The target is a cytochrome c5 family protein from Gammaproteobacteria.

Target sequence: MTKHRFMLPLILACSACSQAPHPGQAIWEDTCKVCHSTGLAGAPVIGNQAAWNKRLVRGKDSLYQHALEGWGDMPARGGNPALSDDEVRLAVDYMVSKVK

Starting binder sequence: PSLLRFVDAMYVLGKLLLKGMSAKIFLKRLLLFGKQFARAVRTQGMSKEDVRMFKEMLRAGKKLFRTKSPKAKERVVREMERIHRKVERYARQ

Predicted complex (target, then binder):
């Protein structure tokens, strides 16, 4: 009976967080941001529609494979060997989610 | 990119070395930041203070590269964090 009062304030705090960050955002911020926030080494800058559309021509599976294995000046897993395959895919998803 | 964007990216790069990024990749990226910032100075007109703070972070990154001990590396990354926070405060003004 009294449990509803305790839960309601916590739910409201969680409601302020109901638009939770994309699950790849933290992964991107800890790794891919080095190059993809600055354009370093010719990396397509996150949010740059023309640069990302050019890369998306081959499809999203190609982006995953390049990120996992490395491609040109982009090291495998963005240079972070601690990332799992799923974490790499989530970071790619995050960058793709910013293409409009 | 702004001074804050450069310094933020360099701090993330330093943390990646602790996470196992190869020293060769780390150094190549660090030196590329030096070149990219020099280009930005020529094209955007960075202030003396911007240049000083960027150079402070670049020096810390080179120190991190030269530092062998994992414990000493952690201390240098904390130095890079302090520089990052200083630049954040500066950018808010």
């Amino acid at each position: 009976m009294t449990k509803h009062r305790f839960m309601l304030p916590l739910i409201l705090a969680c409601s302020a967080c109901s638009q939770a960050p994309h699950p790849g955002q933290a992964i991107w911020e800890d790794t891919c941001k080095v190059c993809h926030s600055t354009g370093l080494a010719g990396a397509p800058v996150i949010g740059n529609q023309a640069a990302w559309n050019k890369r998306l021509v081959r499809g999203k599976d190609s982006l995953y494979q390049h990120a996992l294995e490395g491609w040109g000046d982009m090291p495998a897993r963005g240079g972070n060997p601690a990332l799992s395959d799923d974490e790499v895919r989530l970071a790619v998803d995050y960058m793709v989610s910013k293409v409009k | 990119p702004s001074l804050l964007r450069f310094v933020d990216a360099m701090y993330v790069l330093g943390k990646l070395l602790l996470k196992g990024m190869s020293a060769k990749i780390f150094l190549k990226r660090l030196l590329l930041f030096g070149k990219q910032f020099a280009r930005a100075v020529r094209t955007q007109g960075m202030s003396k203070e911007d240049v000083r703070m960027f150079k402070e972070m670049l020096r810390a990154g080179k120190k991190l590269f030269r530092t062998k001990s994992p414990k000493a590396k952690e201390r240098v990354v904390r130095e890079m964090e302090r520089i990052h926070r200083k630049v954040e405060r500066y950018a808010r003004q």

Nothing here was measured in an experiment; all structures and outcomes are computational predictions.

## Step 1: K19M

The predicted effect of K19M on target engagement was a large reduction relative to the starting design, which remained the running best. K19, in the binder's first helix, had only grazed target residues D30, N80, P81 and A82, yet with methionine the binder could not be placed reliably. Methionine keeps much of lysine's length but lacks its charge, so a loose attraction to the target's acidic D30 may have mattered.

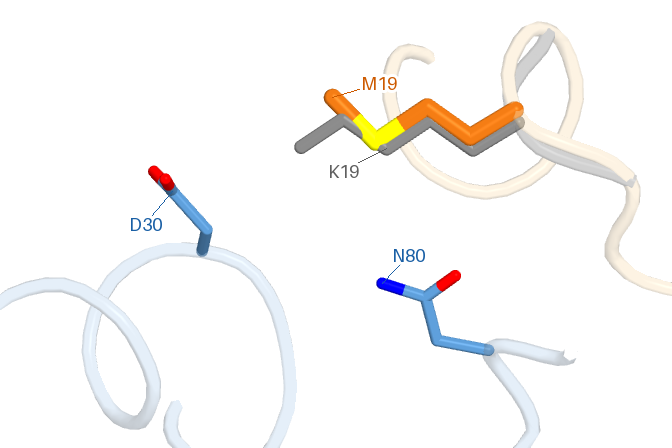
K19M laid onto the earlier design's pose, with the old side chain in gray, the new one in orange and target residues D30 and N80 in blue. Throughout, dashed lines are the polar contacts of just the one model drawn; the text goes by what most predictions agree on, which may be fewer bonds.

## Step 2: F33M

For F33M, the predicted binding verdict was strongly unfavorable. From the binder's second helix, F33 had rested against target residues V34, T38 and L40, whereas methionine reached only L40. Both side chains are hydrophobic, but the broad, rigid ring apparently bridged this patch in a way that a narrow, flexible chain could not.

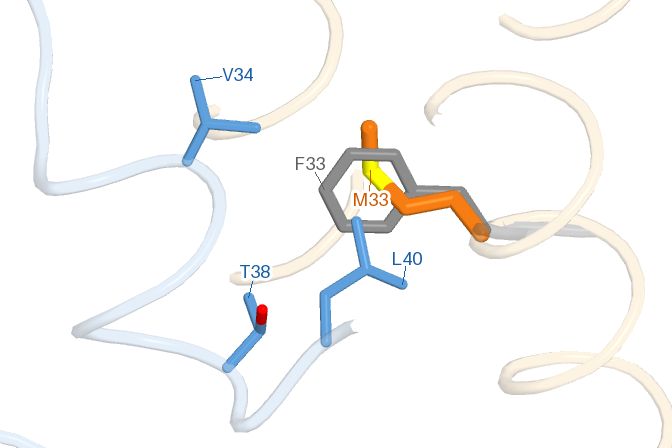
F33M with target residues V34, T38 and L40.

## Step 3: L32I

With L32I in the binder, modelled binding worsened sharply. Leucine and isoleucine at this second-helix position both lay against the target's L40, so the contacts did not explain the loss. Isoleucine branches closer to the backbone, which may have altered the fit or suited the helix less well.

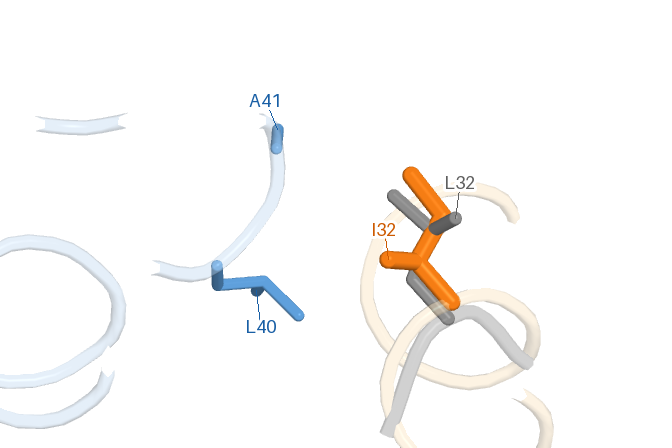
L32I beside target residues L40 and A41.

## Step 4: M21S

The M21S variant was predicted to bind far less strongly than the running best. M21, in the loop between the binder's first two helices, had leaned on the target's G79, and the serine variant had no dependable binding pose. Glycine leaves its backbone open for a long side chain to cover, and serine was probably too short and polar for that role.

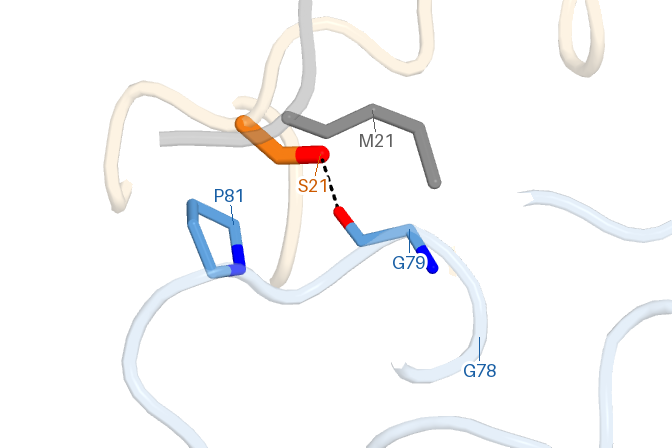
M21S with target residues G78, G79 and P81.

## Step 5: G20L

G20L greatly reduced computed target engagement relative to the running best. G20, in the same binder loop, had only brushed the target's P81, but leucine left the arrangement of the complex uncertain. Glycine can adopt backbone angles that strain other residues, so leucine may have distorted the turn or crowded the neighboring target loop.

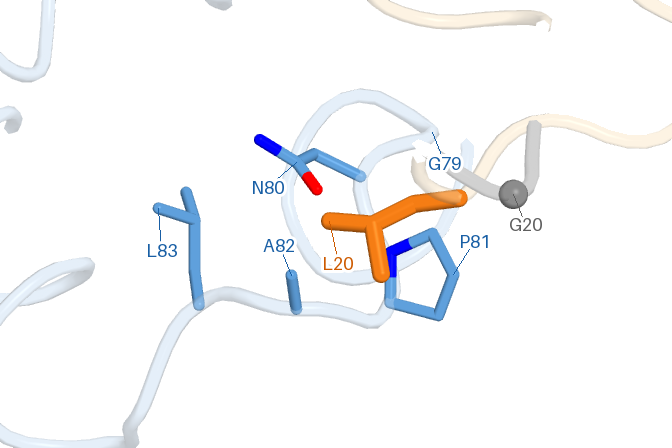
G20L laid onto the earlier design's pose, with target residues G79, N80, P81, A82 and L83.

## Step 6: F6T

For F6T, the modelled binding verdict was favorable, and the variant became the running best. F6, in the binder's first helix, had made no consistent contact with the target, and threonine came only lightly against the target's T38. So faint a contact hardly explained the gain; removing a bulky ring may instead have helped the helix settle.

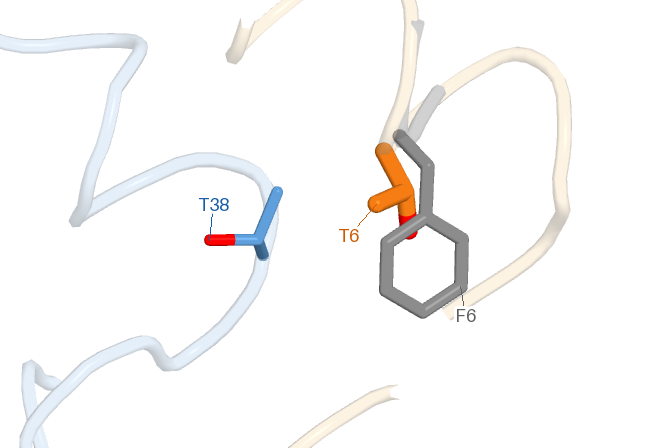
F6T near target residue T38.

## Step 7: L16T

With L16T added to the binder carrying F6T, predicted binding became much worse. L16, in the first helix, had nestled against the target's T31 and N80, spanning a helix and a loop. With threonine, no convincing docked arrangement emerged. The shorter, more polar side chain probably could not fill that space, and it is also less favorable in a helix.

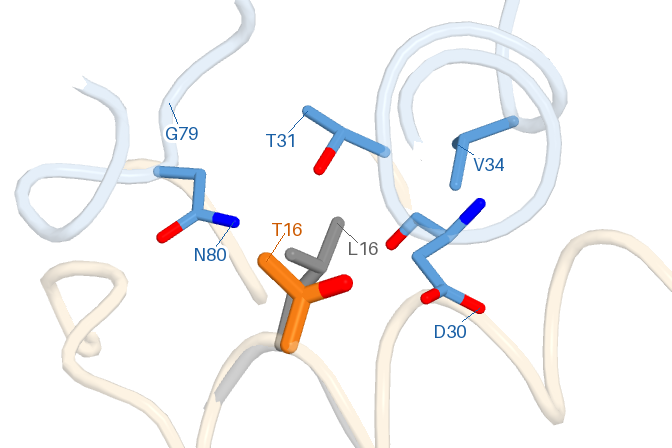
L16T laid onto the earlier design's pose, with target residues D30, T31, V34, G79 and N80.

## Step 8: G34E

The G34E variant was expected to bind more strongly, and the edit joined F6T in the running best. Neither glycine nor glutamate at this position in the binder's second helix kept any contact with the target, so the benefit was presumably indirect. Glycine tends to loosen helices, and replacing it may have steadied the segment carrying the binder's L32, F33 and Q36.

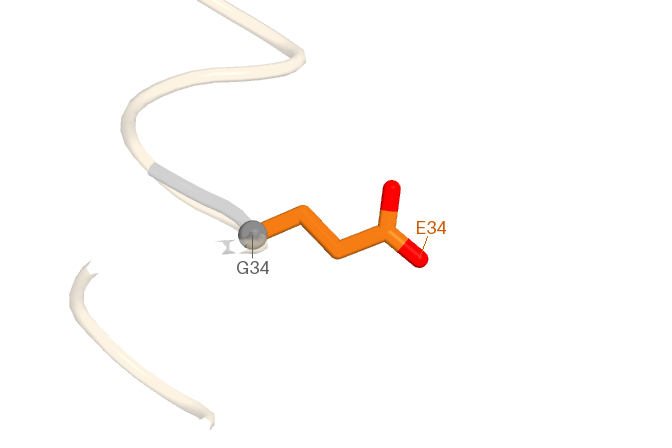
G34E in the binder, with no target residue close enough to be drawn.

## Step 9: R29L

R29L improved predicted target engagement and was carried forward with F6T and G34E. R29, in the binder's second helix, had lain against the target's L40 and formed a hydrogen bond to the backbone of its D73. Leucine kept the L40 contact and gave up the bond. A compact hydrophobic partner may have suited L40 better, since holding a charge partly away from water can cost more than a hydrogen bond repays.

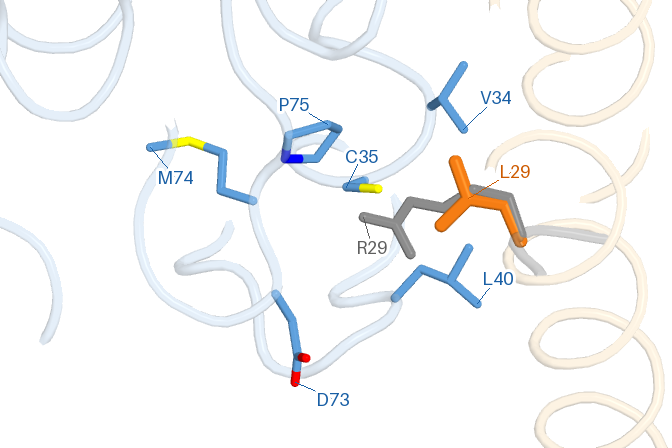
R29L with target residues V34, C35, L40, D73, M74 and P75.

## Step 10: R5E

For R5E, the computed binding verdict was neutral, and the edit was not kept. R5, early in the binder's first helix, had rested on the target's S37, while glutamate merely skimmed the neighboring T38. That both a charge reversal and a lost contact were tolerated suggested that this position contributed little.

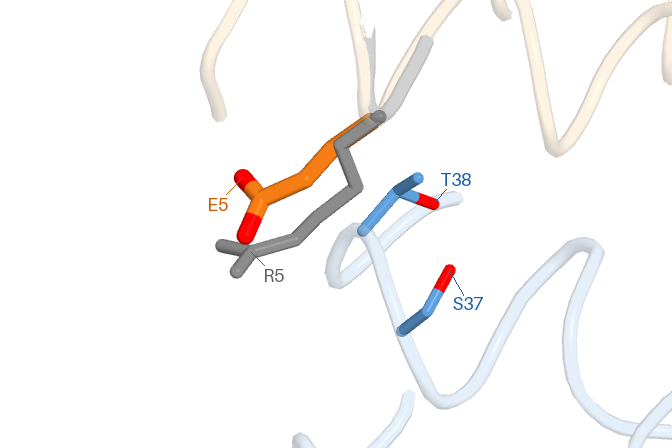
R5E beside target residues S37 and T38.

## Step 11: L32V

With L32V in the binder, predicted binding worsened. Valine still met the target's L40, but contacts shifted around the target's T38: the binder's R5 gained packing there, F33 lost it, and Q36 lost its hydrogen bond to the T38 backbone. Valine, like isoleucine, branches at the first side-chain carbon, so both edits at this position pointed to a preference for leucine's shape.

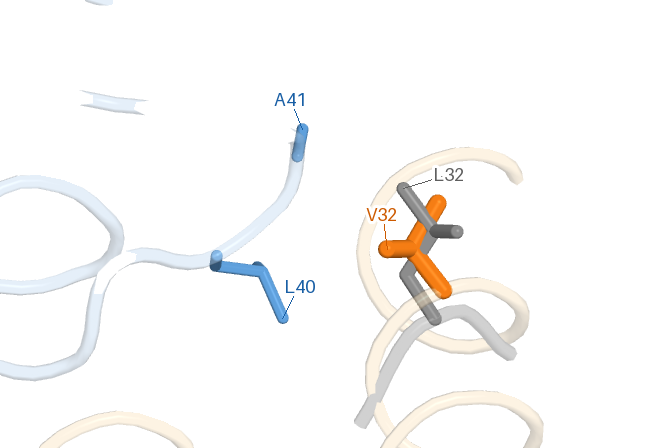
L32V with target residues L40 and A41.

## Step 12: L29K

The L29K variant was predicted to bind less strongly than the running best. Where leucine had touched only the target's L40, lysine also reached its C35 and P75 and restored the hydrogen bond to the D73 backbone. A wider set of contacts was therefore no guarantee of improvement. Leucine had now outperformed both arginine and lysine, consistent with a penalty for positive charge in this largely nonpolar spot.

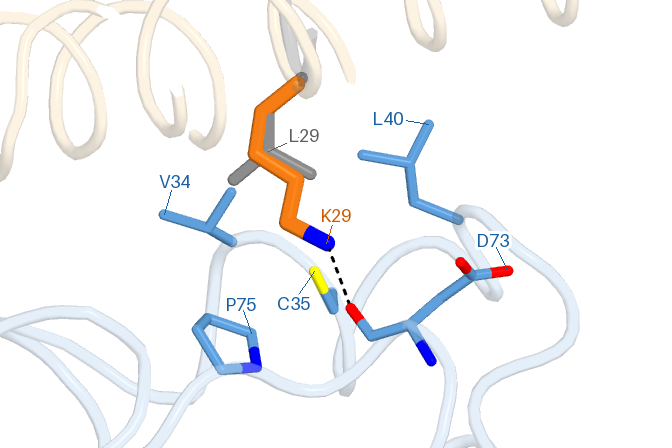
L29K with target residues V34, C35, L40, D73 and P75.

## Step 13: L13Y

The modelled effect of L13Y on target engagement was a steep drop from the running best. L13, in the binder's first helix, had sat against the target's V34, and the tyrosine variant could not be docked with confidence. The larger ring and its polar hydroxyl probably did not fit a space that suited leucine.

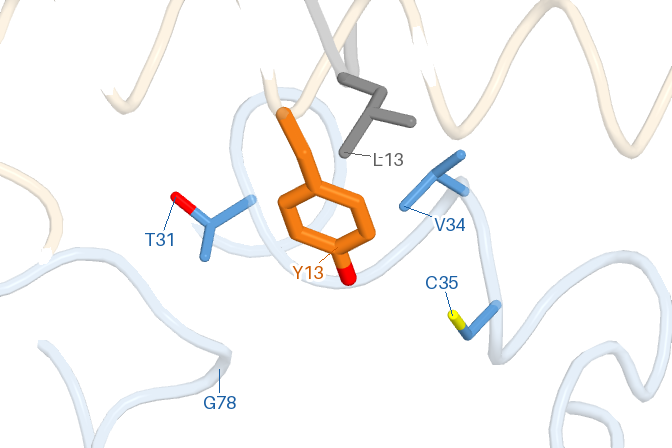
L13Y with target residues T31, V34, C35 and G78.

## Step 14: K19R

For K19R, the predicted binding verdict was neutral, so lysine stayed. Arginine made the same glancing contacts with target residues D30, N80, P81 and A82. Set beside the large loss with methionine, this supported the inference that positive charge mattered more at binder position 19 than the exact shape of the side chain.

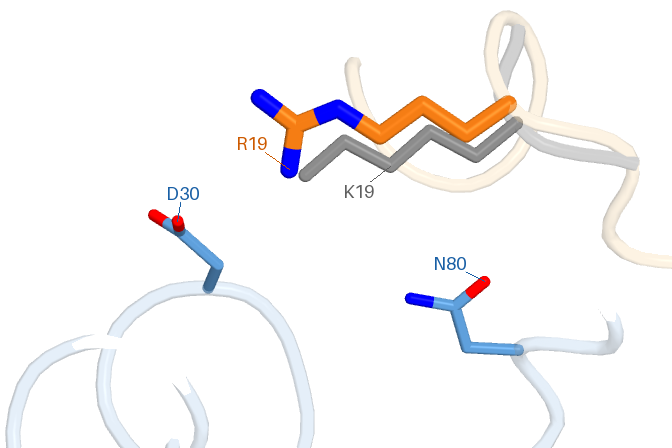
K19R near target residues D30 and N80.

## Step 15: A9R

With A9R in the binder, computed binding worsened greatly. A9, in the first helix, had tucked against the target's V34. Arginine kept that contact and hydrogen-bonded to the target's S37, but also pressed against its K33, bringing like charges together. Elsewhere, the binder's R5, F33 and Q36 lost their packing against the target's S37, T38 and L40, respectively. Repulsion and added bulk probably pushed the surfaces out of register.

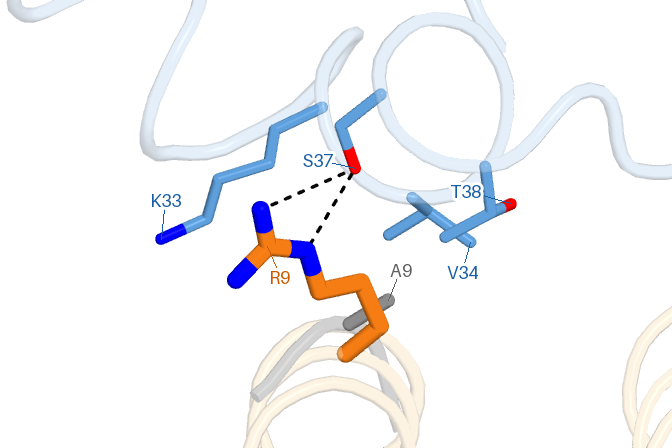
A9R with target residues K33, V34, S37 and T38.

## Step 16: R5N

The R5N variant was expected to bind about as strongly as the running best, which stayed unchanged. Asparagine replaced arginine's packing against the target's S37 with a hydrogen bond to that residue's backbone. Positive, negative and neutral polar side chains had all fared alike here, as might be expected at the edge of an interface.

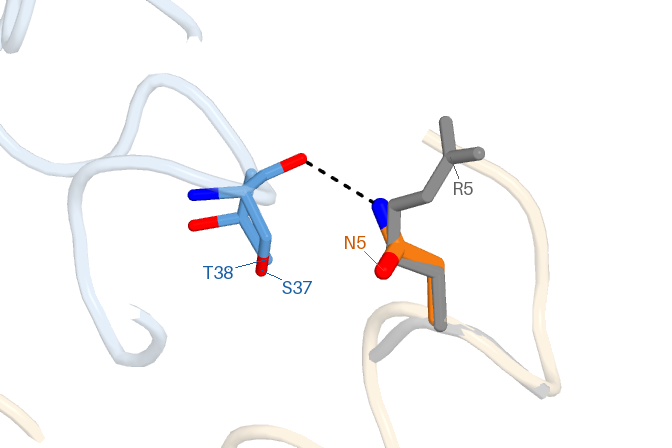
R5N beside target residues S37 and T38.

## The resulting design

The overall best design carried F6T, R29L and G34E, and it was predicted to bind far better than the starting design, with a confidently modelled interface.

Final binder sequence: PSLLRTVDAMYVLGKLLLKGMSAKIFLKLLLLFEKQFARAVRTQGMSKEDVRMFKEMLRAGKKLFRTKSPKAKERVVREMERIHRKVERYARQ

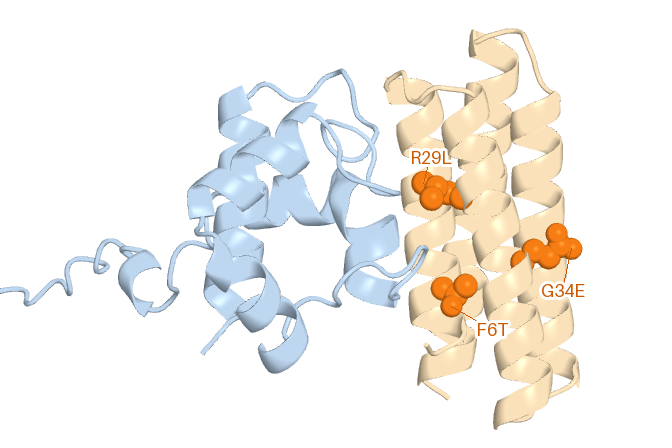
The whole final complex, with the target in pale blue, the binder in pale orange and the side chains changed by F6T, R29L and G34E as orange spheres.

## What this target wants from a binder

The predictions favored a closely fitted hydrophobic surface over the target's V34 and L40. On the binder's first helix, this meant a small alanine at 9 and leucine at 13 against V34, with leucine at 16 reaching the target's T31 and N80. On the second helix, it meant leucines at 29 and 32 against L40 and phenylalanine at 33 spanning V34, T38 and L40. Around the binder's connecting loop, they favored a positive side chain at 19, glycine at 20 and a long nonpolar methionine at 21.

Salt bridges from the binder's D8 and K28 to the target's K33 and D73, respectively, were present in both the starting and final models, as were the contacts of binder residues V12, I25 and Q36, but no edit tested these positions. Outside the main contacts, the predictions preferred threonine to phenylalanine at binder position 6 and glutamate to glycine at 34, while position 5 accepted each polar residue tried.

The binder changes to avoid, according to the predictions, were added bulk at 9, 13 or 20, short polar side chains at 16 or 21, branching next to the backbone at 32, and loss of the ring at 33 or the charge at 19. Positively charged side chains at 9 and 29 were also disfavored, even when they brought an extra hydrogen bond.